# Substitutions in a minibinder against an Occultella MarR family protein

The target was a MarR family protein from Occultella, or possibly one domain of it.

Target sequence: MTEPNDSPTDPVDAIERDWHRERPDLDVSSIAVITRIRRTAKLLRLRRSRLLRGLGTDDATLDLLSTIRRSGPPYELTPGQLAERTLVTSGAVSQRLTRAEAAALVTRRTSTRDSRSVVVALTPAGQDLLEATVTALFADEEATLAGFAAADRSAFVDLLRRYLDTLGSLEE

Starting minibinder sequence: GVDPKKLEEARQIFKAALAKYRAAGGLTEEEAEEKAIKEHLDKVDYSLFNAEETKILDNLIVDEMGWHNV

Computed backbone of the complex, before any changes:
């Protein structure tokens, strides 16, 4: 419980201060961490949406194209493999594929691994869009982290990893 | 500089979109927010805002979504 003793007050500090006032019997110090994580996630989602819109694409398209690329050579996946790897329904995969085909970003072709199978593969336009998008996205993400000294960034990663591990253990 | 009138107009566009998608039914909270963000980005020309204004607007939009929930 701190008065502003080390940094300017932000909106999360105000929430914590209000709850400390209203319920001095409770330890509300979790607000400093948990509420900031929630706010950060919403800000990052909005920032990403704006970036992708400026590139003429969206998260669903990026997820589809990147999934095919990350599968490795020969960069082809069946629709069933796409559904499995993107963790969305087969109906959602079909809708994403219809849009991506209409935009000439993917094509269906006979599998190079199994001539009886039809797979989805990137077109040259899909490859170009994916490469431009991931380049811009990672540069933007690096820019949001640029203010951290290297040691602070490393500590942040370590703390986030530990907290994620904690949350996973509680569900067991 | 900061133009508070343009920022408030943009905030209200998002607020109206969010209210609409929350009222439509059949959407999770996240789905309603995503649709509202998409509509907001379709209607608001971000080239009219400088970096400081964009930061302020992002915070106003997140405030409309609700992030403290306590």
């Amino acid at each position: 419980m701190t008065e502003p003793n080390d940094s300017p007050t932000d909106p999360v500090d105000a929430i914590e201060r209000d709850w400390h006032r209203e319920r001095p019997d409770l330890d509300v110090s979790s607000i400093a961490v948990i509420t900031r994580i929630r706010r950060t996630a919403k800000l990052l989602r909005l920032r990403r949406s704006r970036l992708l819109r400026g590139l003429g694409t969206d998260d669903a398209t990026l997820d589809l194209l990147s999934t095919i690329r990350r599968s490795g050579p020969p960069y082809e996946l069946t629709p069933g493999q796409l559904a499995e790897r993107t963790l969305v329904t087969s109906g959602a995969v079909s809708q994403r594929l219809t849009r991506a085909e209409a935009a000439a970003l993917v094509t269906r072709r006979t599998s190079t691994r199994d001539s009886r199978s039809v797979v989805v593969a990137l077109t040259p336009a899909g490859q170009d869009l994916l490469e431009a998008t991931v380049t811009a996205l990672f540069a933007d993400e690096e820019a949001t982290l640029a203010g951290f000294a290297a040691a602070d960034r490393s500590a942040f990663v370590d703390l986030l990893r530990r907290y994620l591990d904690t949350l996973g253990s509680l569900e067991e | 500089g900061v133009d508070p009138k343009k920022l408030e107009e943009a905030r209200q566009i998002f607020k109206a979109a969010l209210a609409k998608y929350r009222a439509a039914g059949g959407l999770t909270e996240e789905e309603a927010e995503e649709k509202a963000i998409k509509e907001h980005l379709d209607k608001v020309d971000y080239s009219l805002f400088n970096a400081e204004e964009t930061k302020i607007l992002d915070n106003l939009i997140v405030d409309e979504m609700g992030w403290h929930n306590v």

All structures and effects described here were computed with a structural model, so they are plausible predictions that no measurement has verified.

## The second helix and the loops

Trial 1 introduced D42L+W67T into the starting design, which served as the template, meaning the best design so far. The predicted effect on binding was roughly neutral. In the binder's second helix, Asp42 had formed a salt bridge with target Arg53, and leucine packed against that arginine instead. In the binder's C-terminal loop, Trp67 had lain against target Pro11, Val12, Ile15, Thr35, Arg39 and Lys42, with a backbone hydrogen bond to Arg38. Threonine made no lasting contact, although binder Asn59 gained a backbone hydrogen bond to target Arg39. The contacts did not explain why so large a loss cost so little. The template was kept.

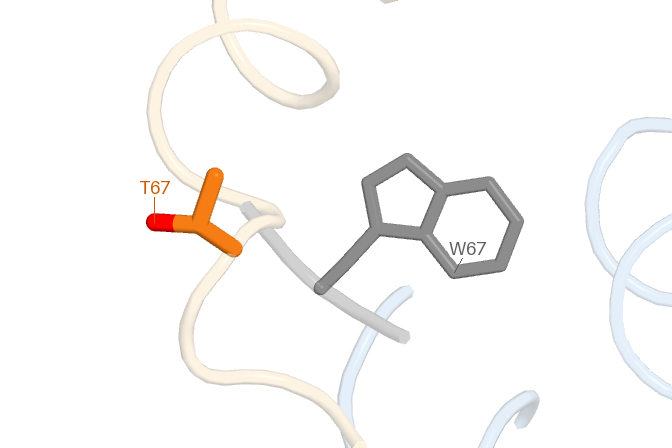
W67T, with the old binder laid onto the new pose and the old side chain in gray and the new in orange; target residues are blue in close-ups, but none was near enough to draw here. Here and below, any dashes link polar atoms that lie close in one sampled model; the description keeps to bonds found in a majority of the models.

Trial 2 made D42N+Y46A, which was predicted to leave binding about unchanged. Binder Asn42 hydrogen-bonded to target Arg53 in place of the salt bridge. In the loop after the second helix, Tyr46 had rested on target Arg50, which alanine hardly reached. Binder Asn59 again gained its backbone bond, while the C-terminal loop lost contacts with target Trp19, Ile15 and Lys42. Both trials suggested that position 42 could do without a negative charge. The template stayed the same.

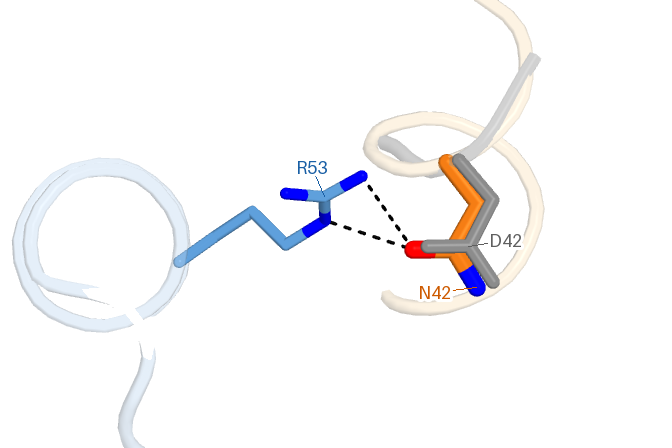
D42N in the binder, shown with target Arg53.

Trial 3 made I37F+I61F, and the model indicated that this variant probably bound worse than the template. The two isoleucines, from the binder's second and third helices, had both packed against target Leu46, a hydrophobic residue among many basic ones. Both phenylalanines kept that contact, and Phe37 also reached target Ser49. Binder Met65 joined them on Leu46, while binder Leu41 lost touch with Ser49. The rings may have crowded a site already well filled by aliphatic side chains. Neither was retained.

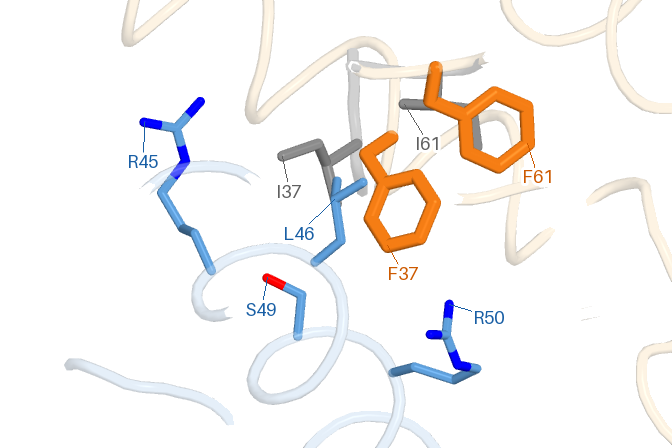
I37F+I61F, shown with target Arg45, Leu46, Ser49 and Arg50.

Trial 4 combined L41A+V62F+D63N+W67A, after which the predicted affinity was much lower. The model could not place the binder with confidence, so only the old contacts could be read. Binder Leu41 had covered target Ser49, Arg50 and Arg53. In the third helix, Val62 had sat against target Arg39, Lys42 and Leu43, and Asp63 had paired with Arg39. Since trial 1 had tolerated the loss of Trp67, the other substitutions were likelier causes, though they could not be separated. All were discarded.

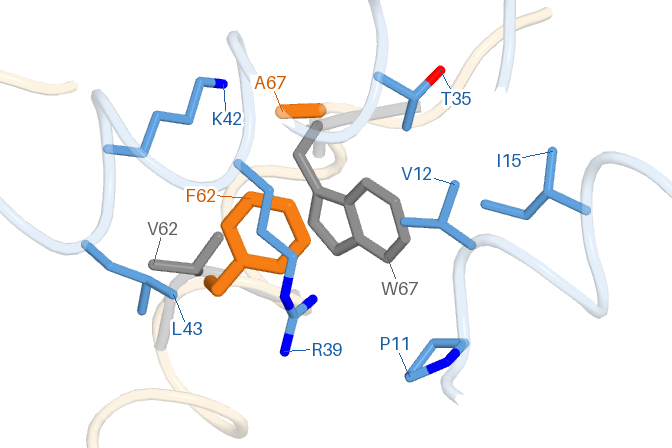
W67A and V62F, shown with target Pro11, Val12, Ile15, Thr35, Arg39, Lys42 and Leu43.

Trial 5 made E34Q+H40F in the second helix, and the computed affinity improved. Binder Glu34 had only grazed target Arg45, whereas glutamine, whose amide can both donate and accept hydrogen bonds, bonded to target Ser49. Neither histidine nor phenylalanine at position 40 held a contact with the target, and binder Val62 lost its packing on target Arg39. The new hydrogen bond was the most visible explanation, but Phe40 might have helped indirectly through the binder's own structure. This variant became the template.

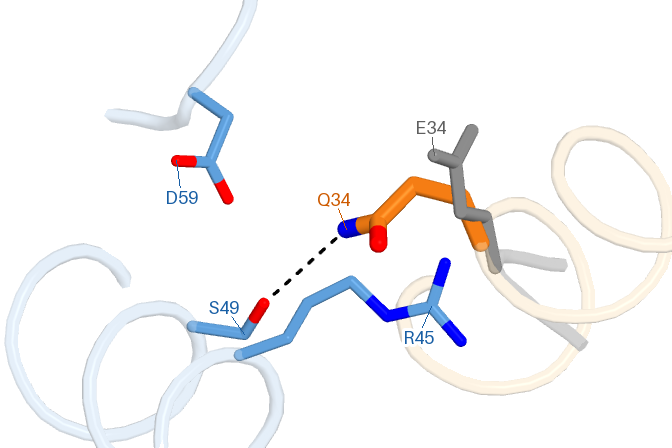
E34Q, shown with target Arg45, Ser49 and Asp59.

## The contacts around target Lys42 and Arg45

Trial 6 made E30W+Y46W, and the predicted effect was a reduction in binding. Glu30, in the binder's second helix, had formed a salt bridge with target Arg45, and tryptophan offered only packing. Binder Trp46 merely brushed target Arg50 and Arg53, losing the tyrosine's firmer contact. Gains elsewhere did not compensate: binder Gln34 bonded to target Asp59, and binder Thr54 and Val62 packed on target Arg50 and Arg39, respectively. Because trial 2 had tolerated alanine at position 46, the lost salt bridge was a reasonable suspect, although tryptophan's bulk could also have mattered. The template was unchanged.

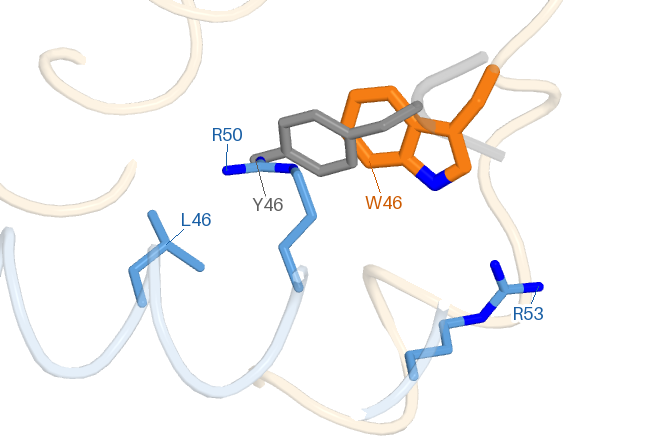
Y46W, shown with target Leu46, Arg50 and Arg53.

Trial 7 made E33W+V62W, which was expected to yield a far poorer binder than the template. No reliable bound arrangement emerged. Binder Glu33 had bridged both Lys42 and Arg45 of the target, a role that uncharged tryptophan could not fill. Binder Val62 had fitted against target Lys42 and Leu43, where an indole ring may have been too large. Either substitution could have disrupted the interface, and neither was kept.

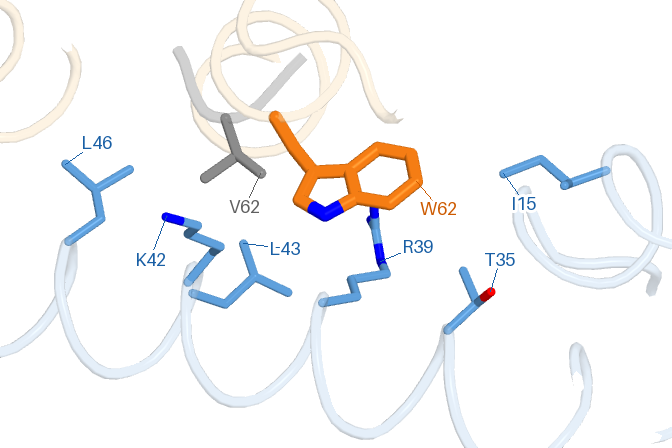
V62W, shown with target Ile15, Thr35, Arg39, Lys42, Leu43 and Leu46.

## The C-terminal loop and target Arg38

Trial 8 combined K38D+W67F+H68D+N69E, and the prediction was that it probably bound better than the template. Binder Phe67 kept the tryptophan's packing on target Pro11, Val12, Ile15, Thr35 and Arg39, though not on Lys42. Binder His68 had touched target Ile15, while Asp68 formed a salt bridge with target Lys42 and met Arg38 through packing and a backbone hydrogen bond. Position 69, previously unengaged, now paired with target Arg38 and both packed on and hydrogen-bonded to Thr35. In the second helix, Asp38 came just within reach of target Arg53, where lysine had made no stable contact.

Binder Val62 also regained target Arg39, while binder Gly66 lost its backbone bond to Lys42. Removing a lysine and adding acids plausibly suited this basic surface, but no single substitution could be credited. All four were carried into the new template.

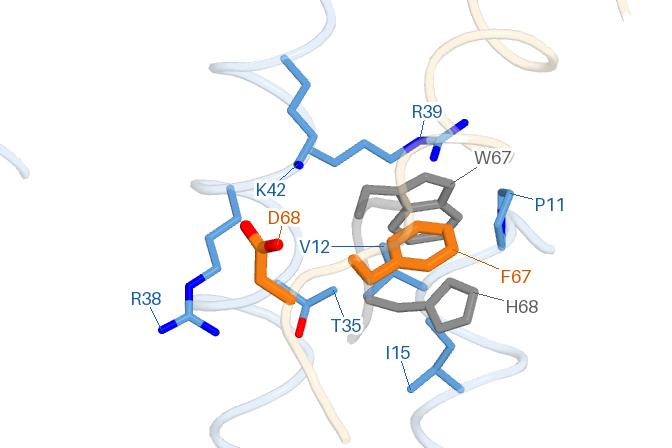
W67F and H68D, shown with target Pro11, Val12, Ile15, Thr35, Arg38, Arg39 and Lys42.

Trial 9 made E33D+E69N, and the modelled affinity was lower. Aspartate has the charge of glutamate but is one methylene shorter, and binder Asp33 lost both salt bridges, only skimming target Arg45. Restoring Asn69 removed that position's contacts with target Thr35 and Arg38. Binder Ile37 shifted from target Leu46 to Arg45, and binder Phe67 left target Pro11. New hydrogen bonds from binder Gln34 to target Arg45 and from the Gly66 backbone to target Lys42 did not make up the difference. The template was retained.

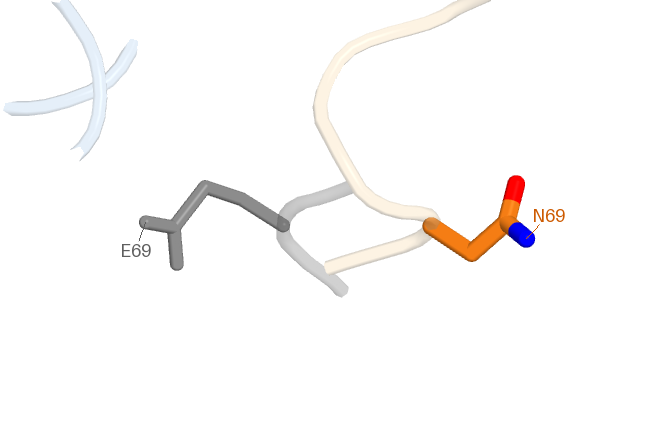
E69N, with the old binder laid onto the new pose and no target residue near enough to draw.

Trial 10 made D68G+E69S, and the predicted affinity held about steady. Binder Gly68 kept the backbone hydrogen bond to target Arg38 but lost the packing there and the salt bridge to Lys42. Binder Ser69 made only glancing contact with target Thr35 and Arg38. The loop's salt bridges therefore seemed dispensable, perhaps because exposed ion pairs in flexible segments often contribute little. This pointed to E33D as the likelier cause of the decline in trial 9, and cautioned against attributing the gain in trial 8 to these bridges. The template did not change.

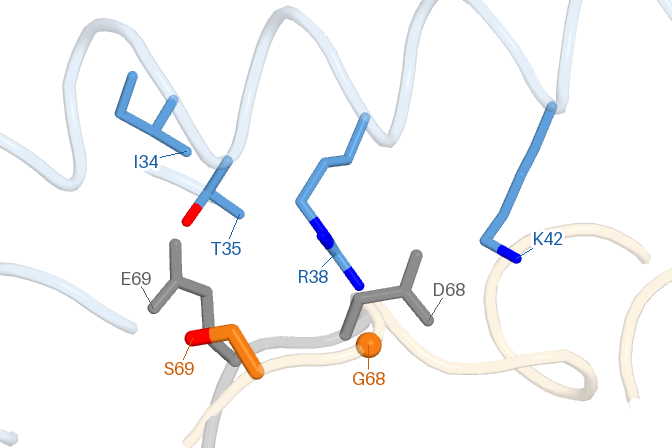
D68G+E69S, shown with target Ile34, Thr35, Arg38 and Lys42.

## The helical faces, from target Arg39 to Arg53

Trial 11 made Q34M+Y46K, and its computed effect was to weaken binding. Binder Met34 packed on target Arg45, giving up the glutamine's hydrogen bond to Ser49. Binder Lys46 left target Arg50 and barely reached Gly54, while binder Thr54 packed on Arg50. The missing hydrogen bond fitted the reading of trial 5, but a new positive charge near the target's arginines could also have been unfavorable. Both substitutions were dropped.

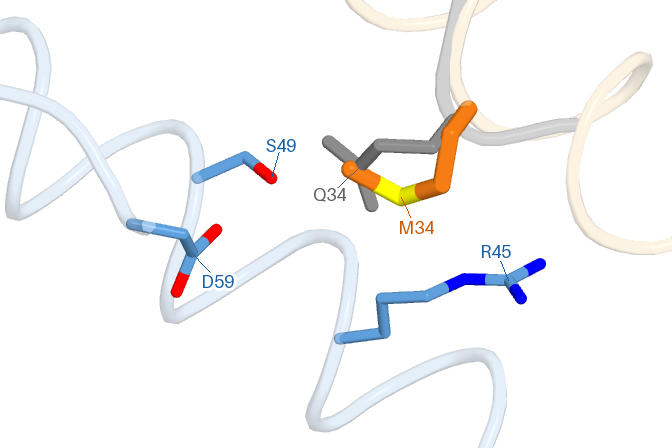
Q34M, shown with target Arg45, Ser49 and Asp59.

Trial 12 made V62Y+D63E, which was predicted to leave the binder much poorer than the template. Binder Tyr62 touched the same target residues as valine, namely Arg39, Lys42 and Leu43. However, binder Glu63 failed to keep the salt bridge to Arg39 despite its charge, and binder Phe67 also lost that arginine. The ring may have disturbed the packing around Arg39, or the longer acid may have been poorly placed. An unchanged set of neighbors, as at position 62, did not establish an equally good fit. The template stood.

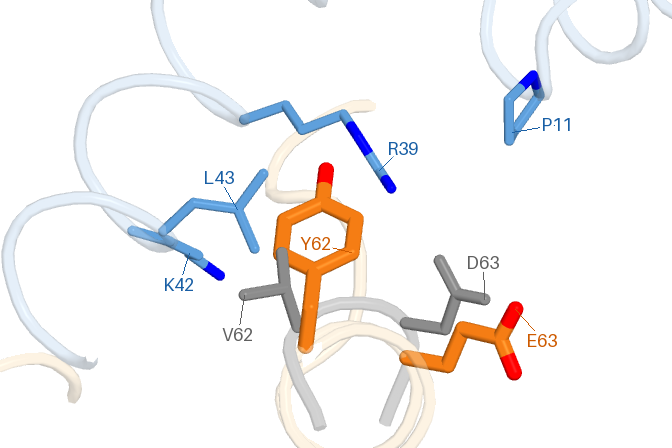
V62Y+D63E, shown with target Pro11, Arg39, Lys42 and Leu43.

Trial 13 combined E30K+D38P+N59V+F67L, and the model suggested that it probably bound far worse. Binder Lys30 placed a positive charge near target Arg45 and lost both the salt bridge and a backbone hydrogen bond to it. Binder Pro38 remained marginal to target Arg53, but proline lacks a backbone NH and may have distorted the second helix. Binder Val59 lost the asparagine's hydrogen bond to target Arg39, and Leu67 kept only Ile15 and Arg39 of its target partners. Binder Gln34 also let go of target Ser49. The blame could not be apportioned, and none of the substitutions was adopted.

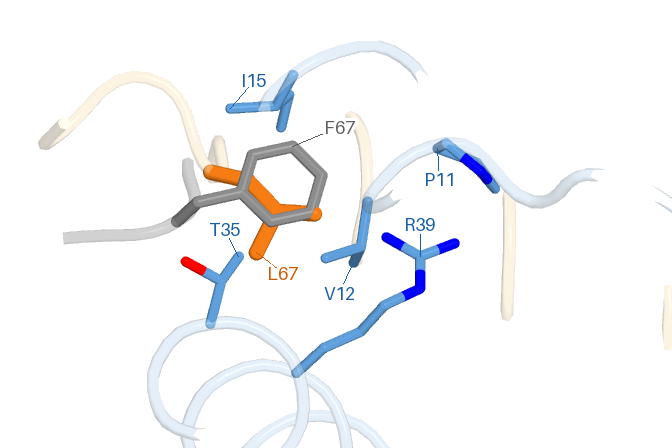
F67L, shown with target Pro11, Val12, Ile15, Thr35 and Arg39.

Trial 14 combined E30S+V62Y+D63M+V70Y, after which the expected affinity was much lower. Binder Ser30 held target Arg45 by a hydrogen bond alone. Binder Tyr62 again kept valine's neighbors, Met63 made no lasting contact, and Phe67 lost target Pro11 and Arg39. Binder Tyr70 packed on target Trp19 and Ile31 in place of a backbone bond to Trp19, and the Met65 backbone bonded to target Lys42. As in trial 12, a large predicted loss accompanied a ring at position 62 and a missing salt bridge at 63. The template was kept.

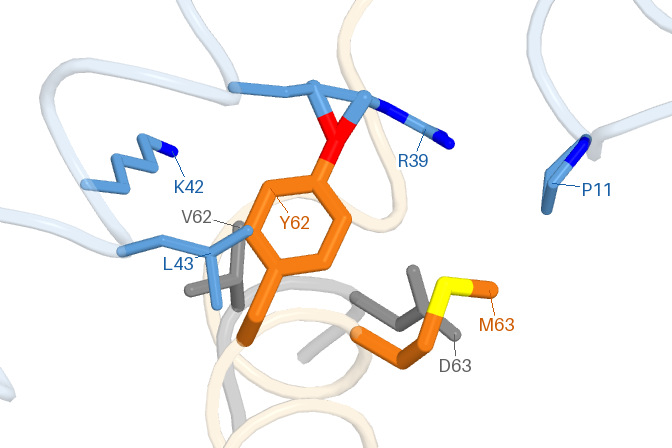
V62Y and D63M, shown with target Pro11, Arg39, Lys42 and Leu43.

Trial 15 made I37Q+D68N, and the predicted affinity declined. Binder Gln37 still packed on target Leu46 and hydrogen-bonded to Ser49, while binder Gln34 lost its own bond to that serine. Binder Asn68 lost the salt bridge to target Lys42 and scarcely met Arg38. Binder Leu41 gained packing on target Leu46, and the Gly66 backbone bonded to Lys42. Since trial 10 had tolerated the loss of Asp68, the polar amide beside Leu46 was the likelier problem. Neither substitution was carried forward.

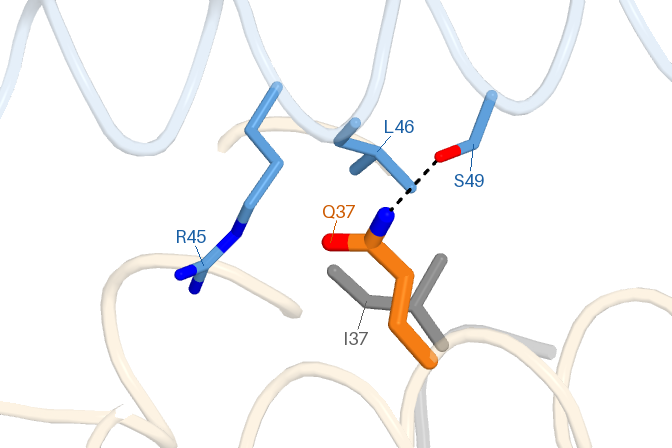
I37Q, shown with target Arg45, Leu46 and Ser49.

## The whole interface

The best design was the template from trial 8, carrying E34Q+K38D+H40F+W67F+H68D+N69E. It was predicted to bind far better than the starting design, and its interface was modelled with confidence.

Final minibinder sequence: GVDPKKLEEARQIFKAALAKYRAAGGLTEEEAEQKAIDEFLDKVDYSLFNAEETKILDNLIVDEMGFDEV

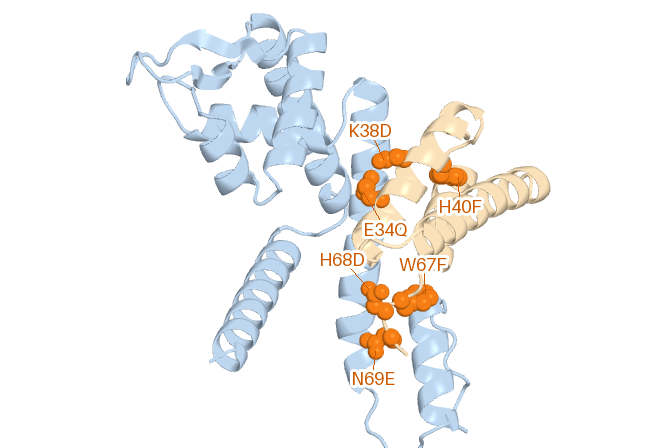
The final complex, with the target in pale blue, the binder in pale orange and the side chains that differ from the start as orange spheres.

The predictions favored compact aliphatic packing surrounded by well-placed acids, although every trial changed several residues, so each preference remained an inference. Binder Ile37 and Ile61 suited target Leu46, and Val62 suited the site between target Arg39, Lys42 and Leu43. Around them, binder Glu30 and Glu33 engaged target Arg45, Glu33 also reached Lys42, Asn59 and Asp63 held Arg39, and Gln34 bonded to Ser49. Binder Leu41 packed along target Ser49 to Arg53, and Asp58, which was never varied, paired with Arg50. Positions 42 and 67 to 69 appeared more forgiving, though the best design had an aromatic residue at 67 followed by two acids.

The changes to avoid, on these predictions, were aromatic rings at binder positions 37, 61 and especially 62, a polar residue at 37, loss of the acid at 30, and lysine or proline on the helical face that met the target. Keeping the charge did not appear to be enough either: the model favored the longer glutamate at 33 and the shorter aspartate at 63.